# Reading an antibody interface, mutant by mutant

The target was the DUF7832 domain-containing protein from Rhizocola hellebori: MIHNARKHVDSVEAERLPPDRAFVPAGFFFGWAVEAGLHNEEELLGDDVSGLLRRFSDRELTAARLFHSLAGMLDEETLNDSGYAFAEDYVGWNAGQYFDDFRQLLARQLPTVWHVEDTWANYDRMKAQIEARYRTWLQHNP

The starting antibody Fv, numbered sequentially along each of VH and VL, was: VH: EVQLVESGGGLVQPGGSLRLSCAASGFDLEDHRIHWVRQAPGKGLEWVASIKSVYGRIYYADSVKGRFTISADTSKNTAYLQMNSLRAEDTAVYYCARDLGKTGLDYWGQGTLVTVSS VL: DIQMTQSPSSLSASVGDRVTITCRASQSVSNRLAWYQQKPGKAPKLLIYSASSLYSGVPSRFSGSRSGTDFTLTISSLQPEDFATYYCQQMKSRLLTFGQGTKVEIK

Structure prediction before any mutation:
């Protein structure tokens, strides 16, 4: 298991923010992973899941809400092998670089990362950063 | 310290029922897939069931499907195996184990013995 | 179901011997294979995960390798504490399966 966003709900509530903000930072990573084909298609099955993925693809559902609806975890059941390997290096406890990138790009003028709003503009900015990190990571992890 | 402790084993007649418990400590049960694995006396290991409680995703071996029910109570950090319609071939030591998430069961309990005999 | 055929079922060896145990999958399991050690009256212990990765705290004399659907556990220099039964196990499927085990006995 790499990240469980459910464990941050108390911290978000302590900031007097809507609980859904707990799912924004890792949700942006997961939304990018879905668009990159790095989600676990073998485990993410069923008509309800397919409907959520379609709504996300059509921008009718945000990445954070997709992520929350699918359990709010980055692990071996939401990411495929390649996605897990990248997330372990970039998002995992020892790397920590993802949350630093998220803070520097989207939260530099905010009190906490939980204050970042769930908007497509914020997602698109973070997605570009994640993609750049992924391309560099692939050069060192063929 | 990560620990798993099974309980609830015992002697039961064919057709009877038992409920096994797997109490987890040192980690949050909701973060990991939990497995039940059994071993009949003098025999090899046989996988029985697994649960990832946060997803509600459950799998059963064909030999127990329809008779056994795996569940979890995250507030008690405990997984359960409800065993109904027990048969002599269900006699085994039952282990619970934690999924590593990278192929492997990294922590196992001590096991609890279930004996199905008339 | 994915069947795991483990060989040999038993072997006798002396301290210091190189021991090789093999496991064949009935279909591709990628690198999703684990090796366990079990001593009598004890729970299994994870030795190797992801076919070739050494689990934390496991001595470096243990190693795993893969060639297609064939998997090998090697003990480079057998120690007294290594006399046990060894199991392979696939985790490609959520319906996990074990090999039948290999008992390593003192010669």
């Amino acid at each position: 298991m790499i990240h469980n966003a459910r464990k941050h709900v108390d911290s978000v509530e302590a900031e007097r923010l809507p609980p859904d903000r707990a799912f924004v930072p890792a949700g942006f990573f997961f939304g990018w992973a879905v668009e990159a084909g790095l989600h676990n298609e073998e485990e993410l099955l069923g008509d309800d899941v397919s409907g959520l993925l379609r709504r996300f693809s059509d921008r009718e559902l945000t990445a954070a809400r997709l992520f929350h609806s699918l359990a709010g975890m980055l692990d071996e059941e939401t990411l495929n092998d390649s996605g897990y390997a990248f997330a372990e290096d970039y998002v995992g406890w020892n790397a920590g670089q993802y949350f630093d990138d998220f803070r520097q790009l989207l939260a530099r003028q905010l009190p906490t990362v939980w204050h970042v709003e769930d908007t497509w503009a914020n997602y698109d900015r973070m997605k570009a950063q994640i993609e750049a990190r992924y391309r560099t990571w692939l050069q060192h992890n063929p | 310290e990560v620990q798993l402790v099974e309980s609830g084993g015992g002697l039961v007649q064919p057709g009877g029922s038992l409920r096994l418990s797997c109490a987890a400590s040192g980690f949050d049960l909701e973060d990991h897939r939990i497995h039940w694995v059994r071993q009949a006396p003098g025999k090899g290991l046989e996988w029985v069931a697994s649960i990832k409680s946060v997803y509600g995703r459950i799998y059963y071996a064909d030999s127990v499907k329809g008779r056994f029910t795996i569940s979890a109570d995250t507030s008690k950090n405990t997984a359960y195996l409800q065993m109904n319609s027990l048969r002599a071939e269900d006699t085994a030591v039952y282990y619970c184990a934690r999924d590593l998430g990278k192929t492997g069961l990294d922590y196992w309990g001590q096991g609890t013995l279930v004996t199905v005999s008339s | 179901d994915i069947q795991m055929t483990q060989s040999p079922s038993s072997l006798s060896a002396s301290v210091g011997d190189r021991v090789t145990i093999t496991c064949r999958a009935s279909q591709s399991v990628s690198n999703r294979l684990a090796w366990y050690q079990q001593k009598p009256g004890k729970a299994p212990k994870l030795l190797i995960y992801s076919a070739s990765s050494l689990y934390s705290g496991v001595p470096s004399r243990f190693s795993g390798s893969r060639s297609g659907t064939d998997f090998t556990l090697t003990i480079s220099s057998l120690q007294p504490e290594d006399f046990a039964t060894y199991y392979c196990q696939q985790m490609k499927s959520r319906l996990l399966t074990f090999g039948q085990g290999t008992k390593v006995e003192i010669k």

All structures and binding effects here were computed from modelled interfaces, and none was measured.

## 1. VH D28R, VH V54P, VL R32I

With these mutations, the predicted hold on the target loosened greatly. No reliable pose emerged. In the starting design, VH Asp28 had paired with target Lys7, VH Val54 had rested against target Arg6 and Met73, and VL Arg32 had paired with target Asp81. Reversing one charge and deleting another plausibly hurt, though proline may also have distorted CDR-H2.

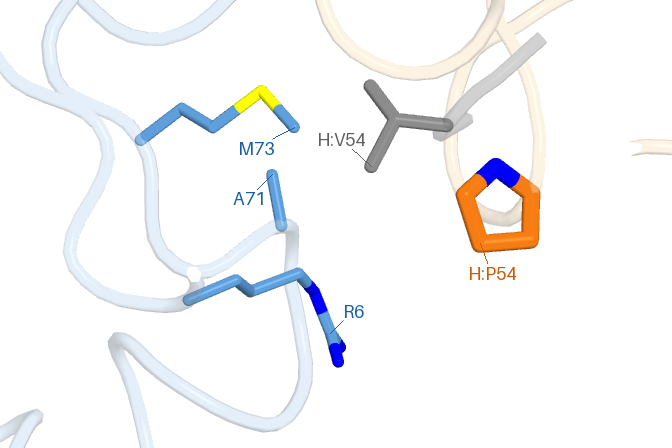
VH V54P near target Arg6, Ala71 and Met73, with the old side chain gray, the new one orange and target residues blue. The close-ups each come from a single predicted structure, whose polar contacts are dashed; some don't hold up in repeat predictions, and the text doesn't count them.

## 2. VH V54A, VH R57S, VH G101P

Scoring placed this mutant far below the current lead, still the starting design. Its pose was also uncertain. Alanine offered less packing surface than VH Val54, serine could not replace the salt bridge from VH Arg57 to target Glu77, and proline could have constrained CDR-H3.

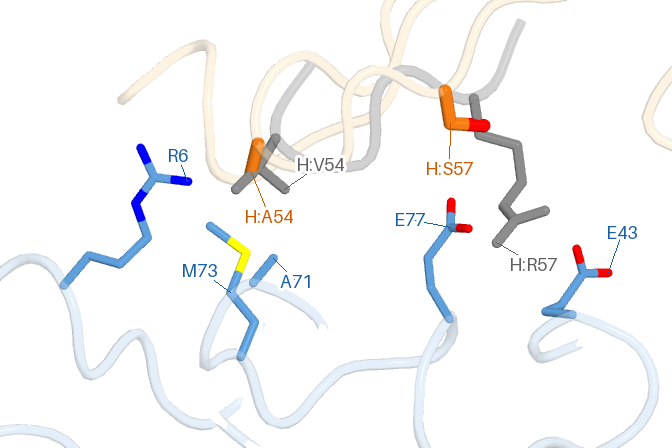
VH V54A and R57S near target Arg6, Glu43, Met73 and Glu77.

## 3. VH R57N, VL K92N, VL R94S

We would expect much weaker binding from this mutant. VH Asn57 hydrogen-bonded to target Glu77 and VL Ser94 to target Glu43, where the arginines had made salt bridges. VL Lys92 had only grazed the target. Neutral polar groups seemed poor substitutes for positive charge against this acidic patch.

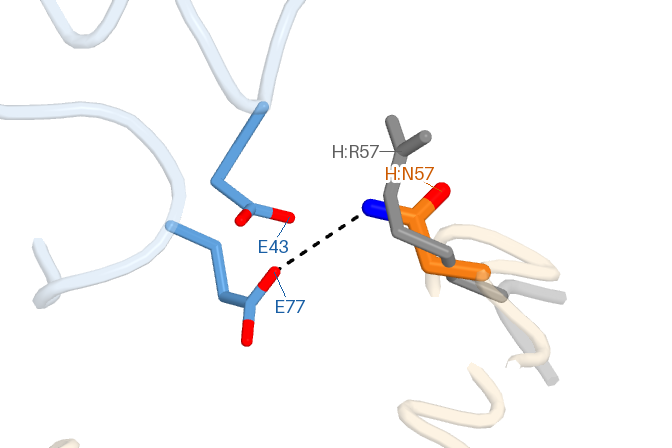
VH R57N with target Glu43 and Glu77.

## 4. VH Y55E

There was reason to expect that Y55E left binding about unchanged. VH Tyr55 had packed against target Ala71, Asp75, Glu77 and Thr78 and hydrogen-bonded to Asp75. Glutamate only brushed target Arg6 and His68. The pose shifted and VH Ser53 gained a hydrogen bond to target Arg6, perhaps offsetting part of the loss.

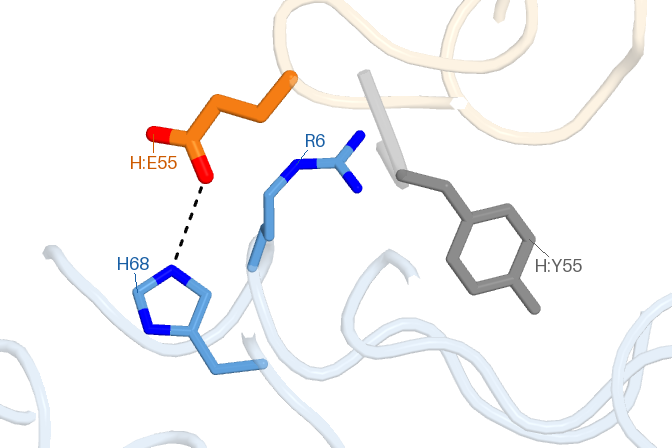
VH Y55E near target Arg6 and His68, with the old binder laid onto the new pose.

## 5. VH R57P, VH Y59K, VL R94Q

With these mutations, the modelled grip slackened sharply. The pose moved, and VH Lys59 formed a salt bridge to target Glu43 where tyrosine had made a hydrogen bond. However, VH Pro57 and VL Gln94 hardly reached the target. One new ion pair apparently could not repay those of two arginines.

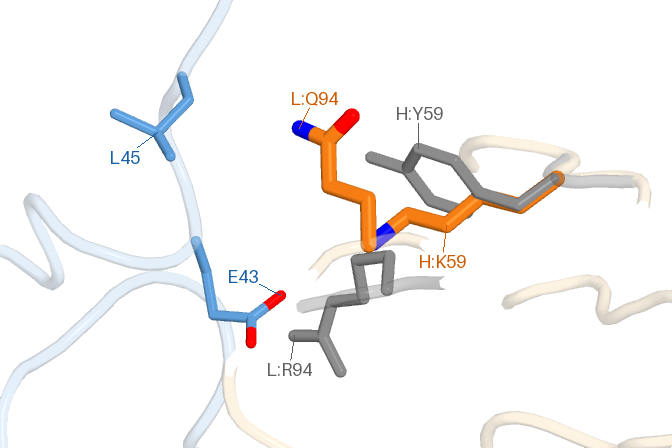
VL R94Q and VH Y59K near target Glu43 and Leu45, with the old binder laid onto the new pose.

## 6. VH D31E, VH Y55Q

Scoring put this pair above the current lead, and it was carried forward. VH Glu31 kept the aspartate's contacts with target Met1, Asn4 and Lys7. VH Gln55 packed on target Leu70 and Ala71, giving up the tyrosine's contacts with the acidic loop. New salt bridges joined VH Glu30 to target Arg6 and VH Arg33 to target Glu43. These may have helped, but neither mutation could be credited alone.

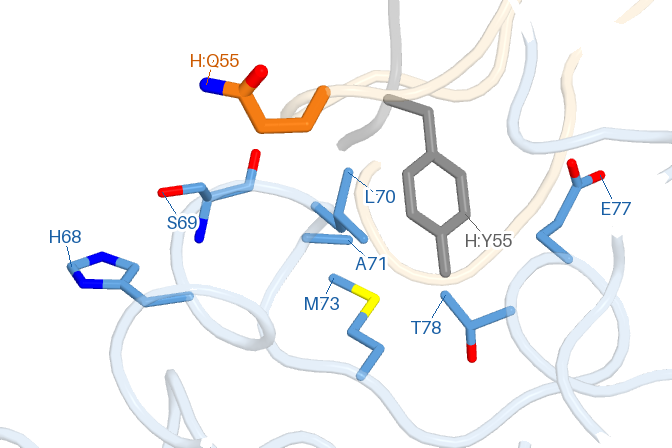
VH Y55Q among target Leu70, Ala71, Glu77 and Thr78.

## 7. VH Q55Y, VH G104S, VL R94K

For this mutant, we would expect weaker binding than the current lead's. VH Tyr55 regained its loop contacts, and VH Ser104, like the glycine, made no stable contact. VL Lys94 lost the arginine's salt bridges to target Glu43 and Glu77, a plausible cost, since lysine has a shorter reach and fewer hydrogen-bond donors.

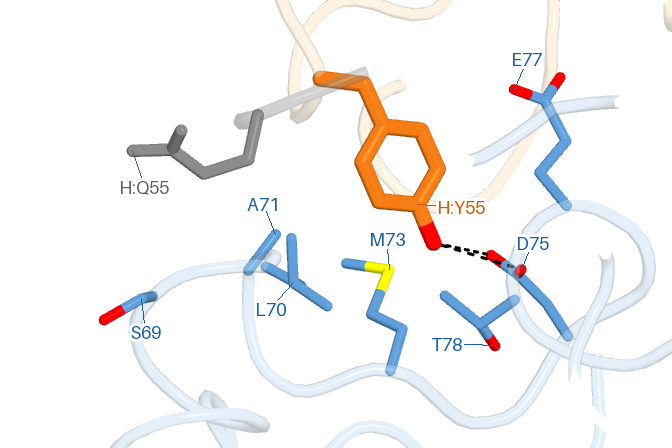
VH Q55Y among target Leu70, Ala71, Asp75, Glu77 and Thr78.

## 8. VH V54K, VH R57L, VL R94I

These mutations were expected to make binding far weaker. No dependable pose was found. In the current lead, VH Arg57 had hydrogen-bonded to the backbone of target Glu43 and Leu45, and VL Arg94 had bridged two glutamates. Hydrocarbon side chains could do neither, and VH Lys54 risked repelling target Arg6.

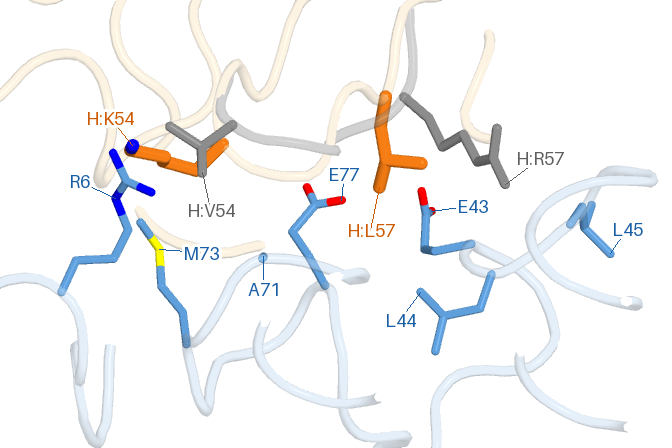
VH R57L and V54K near target Arg6, Glu43, Leu45 and Glu77, with the mutant laid onto the earlier pose.

## 9. VH K102R, VL R94M

With this pair, the computed hold loosened considerably. VH Arg102 packed on target Glu43 and Glu76 and paired with Glu43, both of which lysine had only skimmed. VL Met94 kept the packing on target Glu43 but lost both salt bridges, and VH Arg33 lost its bridge to that residue. Packing alone seemed insufficient at VL position 94.

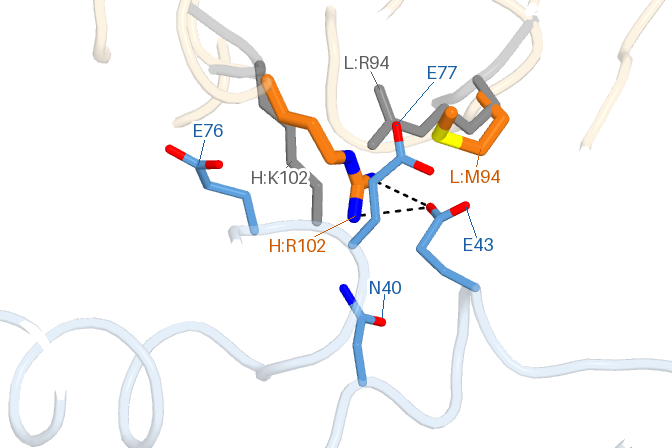
VH K102R and VL R94M near target Glu43, Glu76 and Glu77.

## 10. VH K52H, VH Q55F

Scoring left this mutant well below the current lead, by a large margin. Its pose could not be trusted. VH Lys52 had paired with target Asp75 and packed on Glu77, and a short, mostly neutral histidine probably could not substitute. VH Phe55 lacked the polar tip of glutamine or tyrosine.

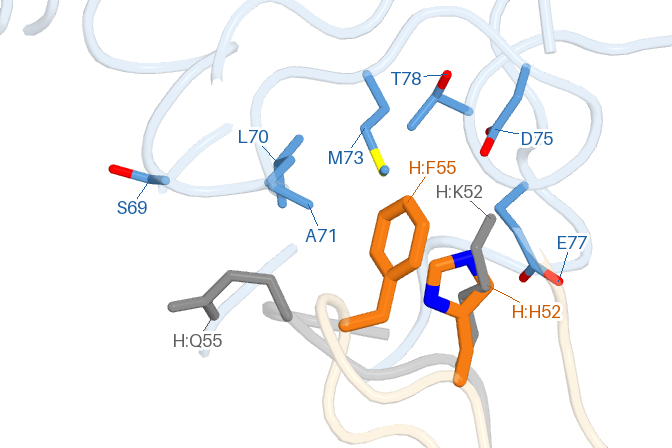
VH Q55F and K52H near target Leu70, Ala71, Asp75 and Glu77.

## 11. VH K52R, VH V54I, VH R57G

We would expect this mutant to bind much more weakly. VH Arg52 and Ile54 preserved their predecessors' contacts. VH Gly57 lost the arginine's hold on target Glu43 and Leu45, and VH Tyr59 lost its hydrogen bond to target Glu43. R57G was therefore the likeliest cause, though it was not isolated.

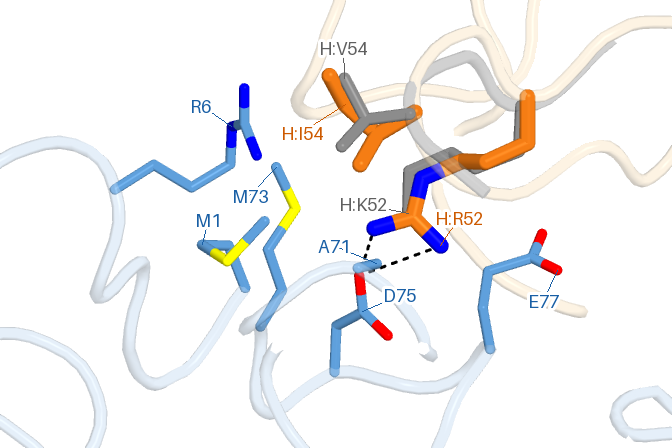
VH K52R and V54I near target Arg6, Ala71, Asp75 and Glu77.

## 12. VH E30Q, VH Y59S, VL R32Y

There was reason to expect weaker binding from these mutations. VH Gln30 still packed on target Met73 but lost its bonds to Asn4 and Arg6. VH Ser59 fell short of target Glu43, and VL Tyr32 traded a salt bridge with target Asp81 for a hydrogen bond. New ion pairs from VH Lys102 and VL Lys92 apparently did not compensate.

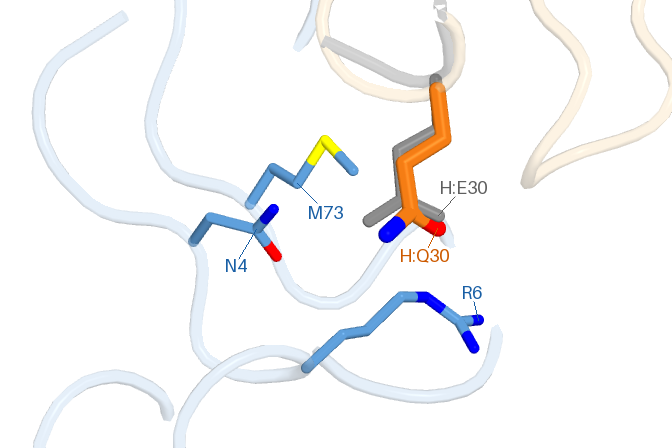
VH E30Q with target Asn4, Arg6 and Met73.

## 13. VH G101R

With G101R, the predicted hold tightened, and this mutant became the current lead. Glycine had only grazed target Glu76, whereas arginine packed against Glu76 and Tyr84 and hydrogen-bonded to Tyr84. A long, positive side chain probably suited this acidic and aromatic edge.

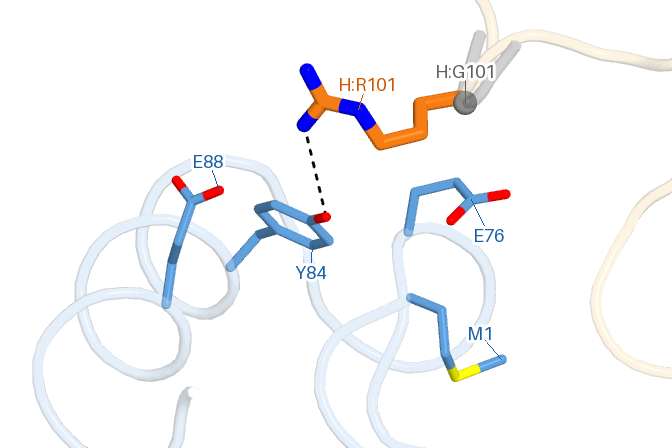
VH G101R near target Glu76, Tyr84 and Glu88.

## 14. VH Q55Y

Scoring placed Q55Y far below the current lead. VH Gln55 had hydrogen-bonded to the backbone of target Ser69, and tyrosine exchanged that bond for its familiar loop contacts. VH Arg101 lost its packing on target Glu76, and VH Glu30 its hydrogen bond to target Asn4. These losses may have contributed, but the contacts did not explain so large a drop.

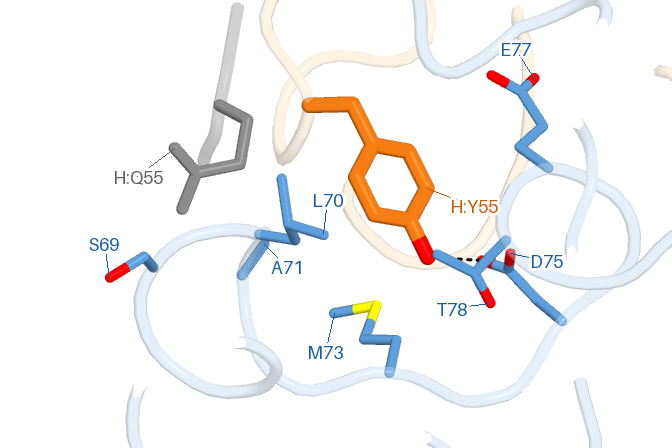
VH Q55Y among target Ser69, Ala71, Asp75, Glu77 and Thr78.

## 15. VH K52R, VH Q55Y, VL R94K

For this mutant, we would expect binding on par with the current lead's. VH Arg52 kept the lysine's contacts, VH Tyr55 again lay along the acidic loop, and VL Lys94 paired with target Glu43 but not Glu77. VH Lys102 gained packing on target Glu43 and Glu76 and a hydrogen bond to the Glu76 backbone, perhaps offsetting the penalty seen with Q55Y alone.

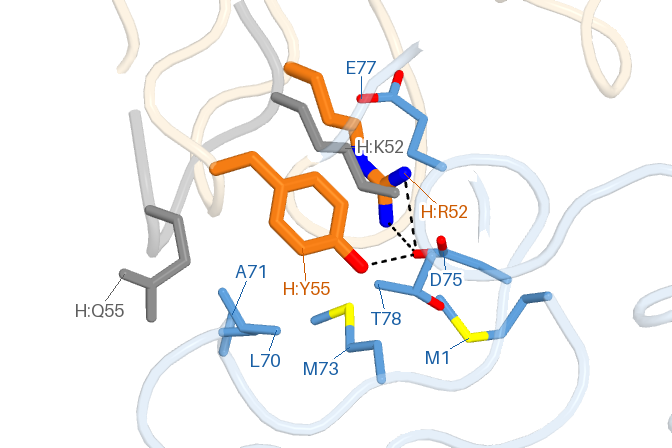
VH Q55Y and K52R near target Ala71, Asp75, Glu77 and Thr78.

## 16. VH Q55Y, VH D99Q, VH R101G

There was reason to expect stronger binding from these mutations, and they were carried forward. VH Tyr55 regained its loop contacts, while VH Gly101 gave up the arginine's. D99Q removed a negative charge beside target Glu76, which now made a salt bridge with VH Lys52 and a backbone hydrogen bond with VH Lys102. Relief of repulsion was a plausible explanation, although D99Q was never tested alone.

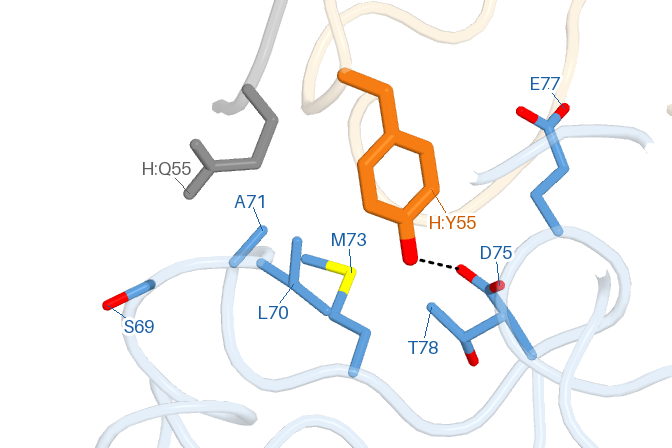
VH Q55Y among target Ala71, Asp75, Glu77 and Thr78.

## What the target asked of a binder

Mutant 16 was the best design overall: VH: EVQLVESGGGLVQPGGSLRLSCAASGFDLEEHRIHWVRQAPGKGLEWVASIKSVYGRIYYADSVKGRFTISADTSKNTAYLQMNSLRAEDTAVYYCARQLGKTGLDYWGQGTLVTVSS VL: DIQMTQSPSSLSASVGDRVTITCRASQSVSNRLAWYQQKPGKAPKLLIYSASSLYSGVPSRFSGSRSGTDFTLTISSLQPEDFATYYCQQMKSRLLTFGQGTKVEIK

It differed from the start only by VH D31E and D99Q, yet was predicted to bind far better, with a confidently modelled interface.

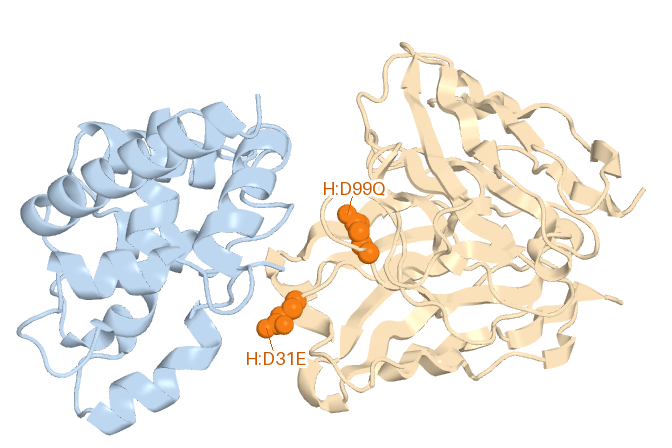
The final complex, with the target pale blue, the binder pale orange and side chains that differ from the start as orange spheres.

The predictions favored matching charge on both sides of the site. Acidic VH Asp28, Glu30 and Glu31 faced target Arg6 and Lys7. Basic VH Arg33, Lys52 and Arg57 met target Asp75, Glu76 and Glu77, VL Arg94 met target Glu43, and VH Lys102 and VL Arg32 met target Asp81. VH Val54 added hydrophobic packing on target Met73, and VH Tyr59 a hydrogen bond to target Glu43.

Other choices depended on context. VH position 55 worked as glutamine or tyrosine in different backgrounds. Arginine helped at VH position 101 in a design carrying Gln55 and Asp99, but the best design had glycine there.

The predictions argued against removing positive charge from VH positions 52 and 57 or VL positions 32 and 94, and against an acid at VH position 99 beside target Glu76, though all of this evidence came from combined mutations.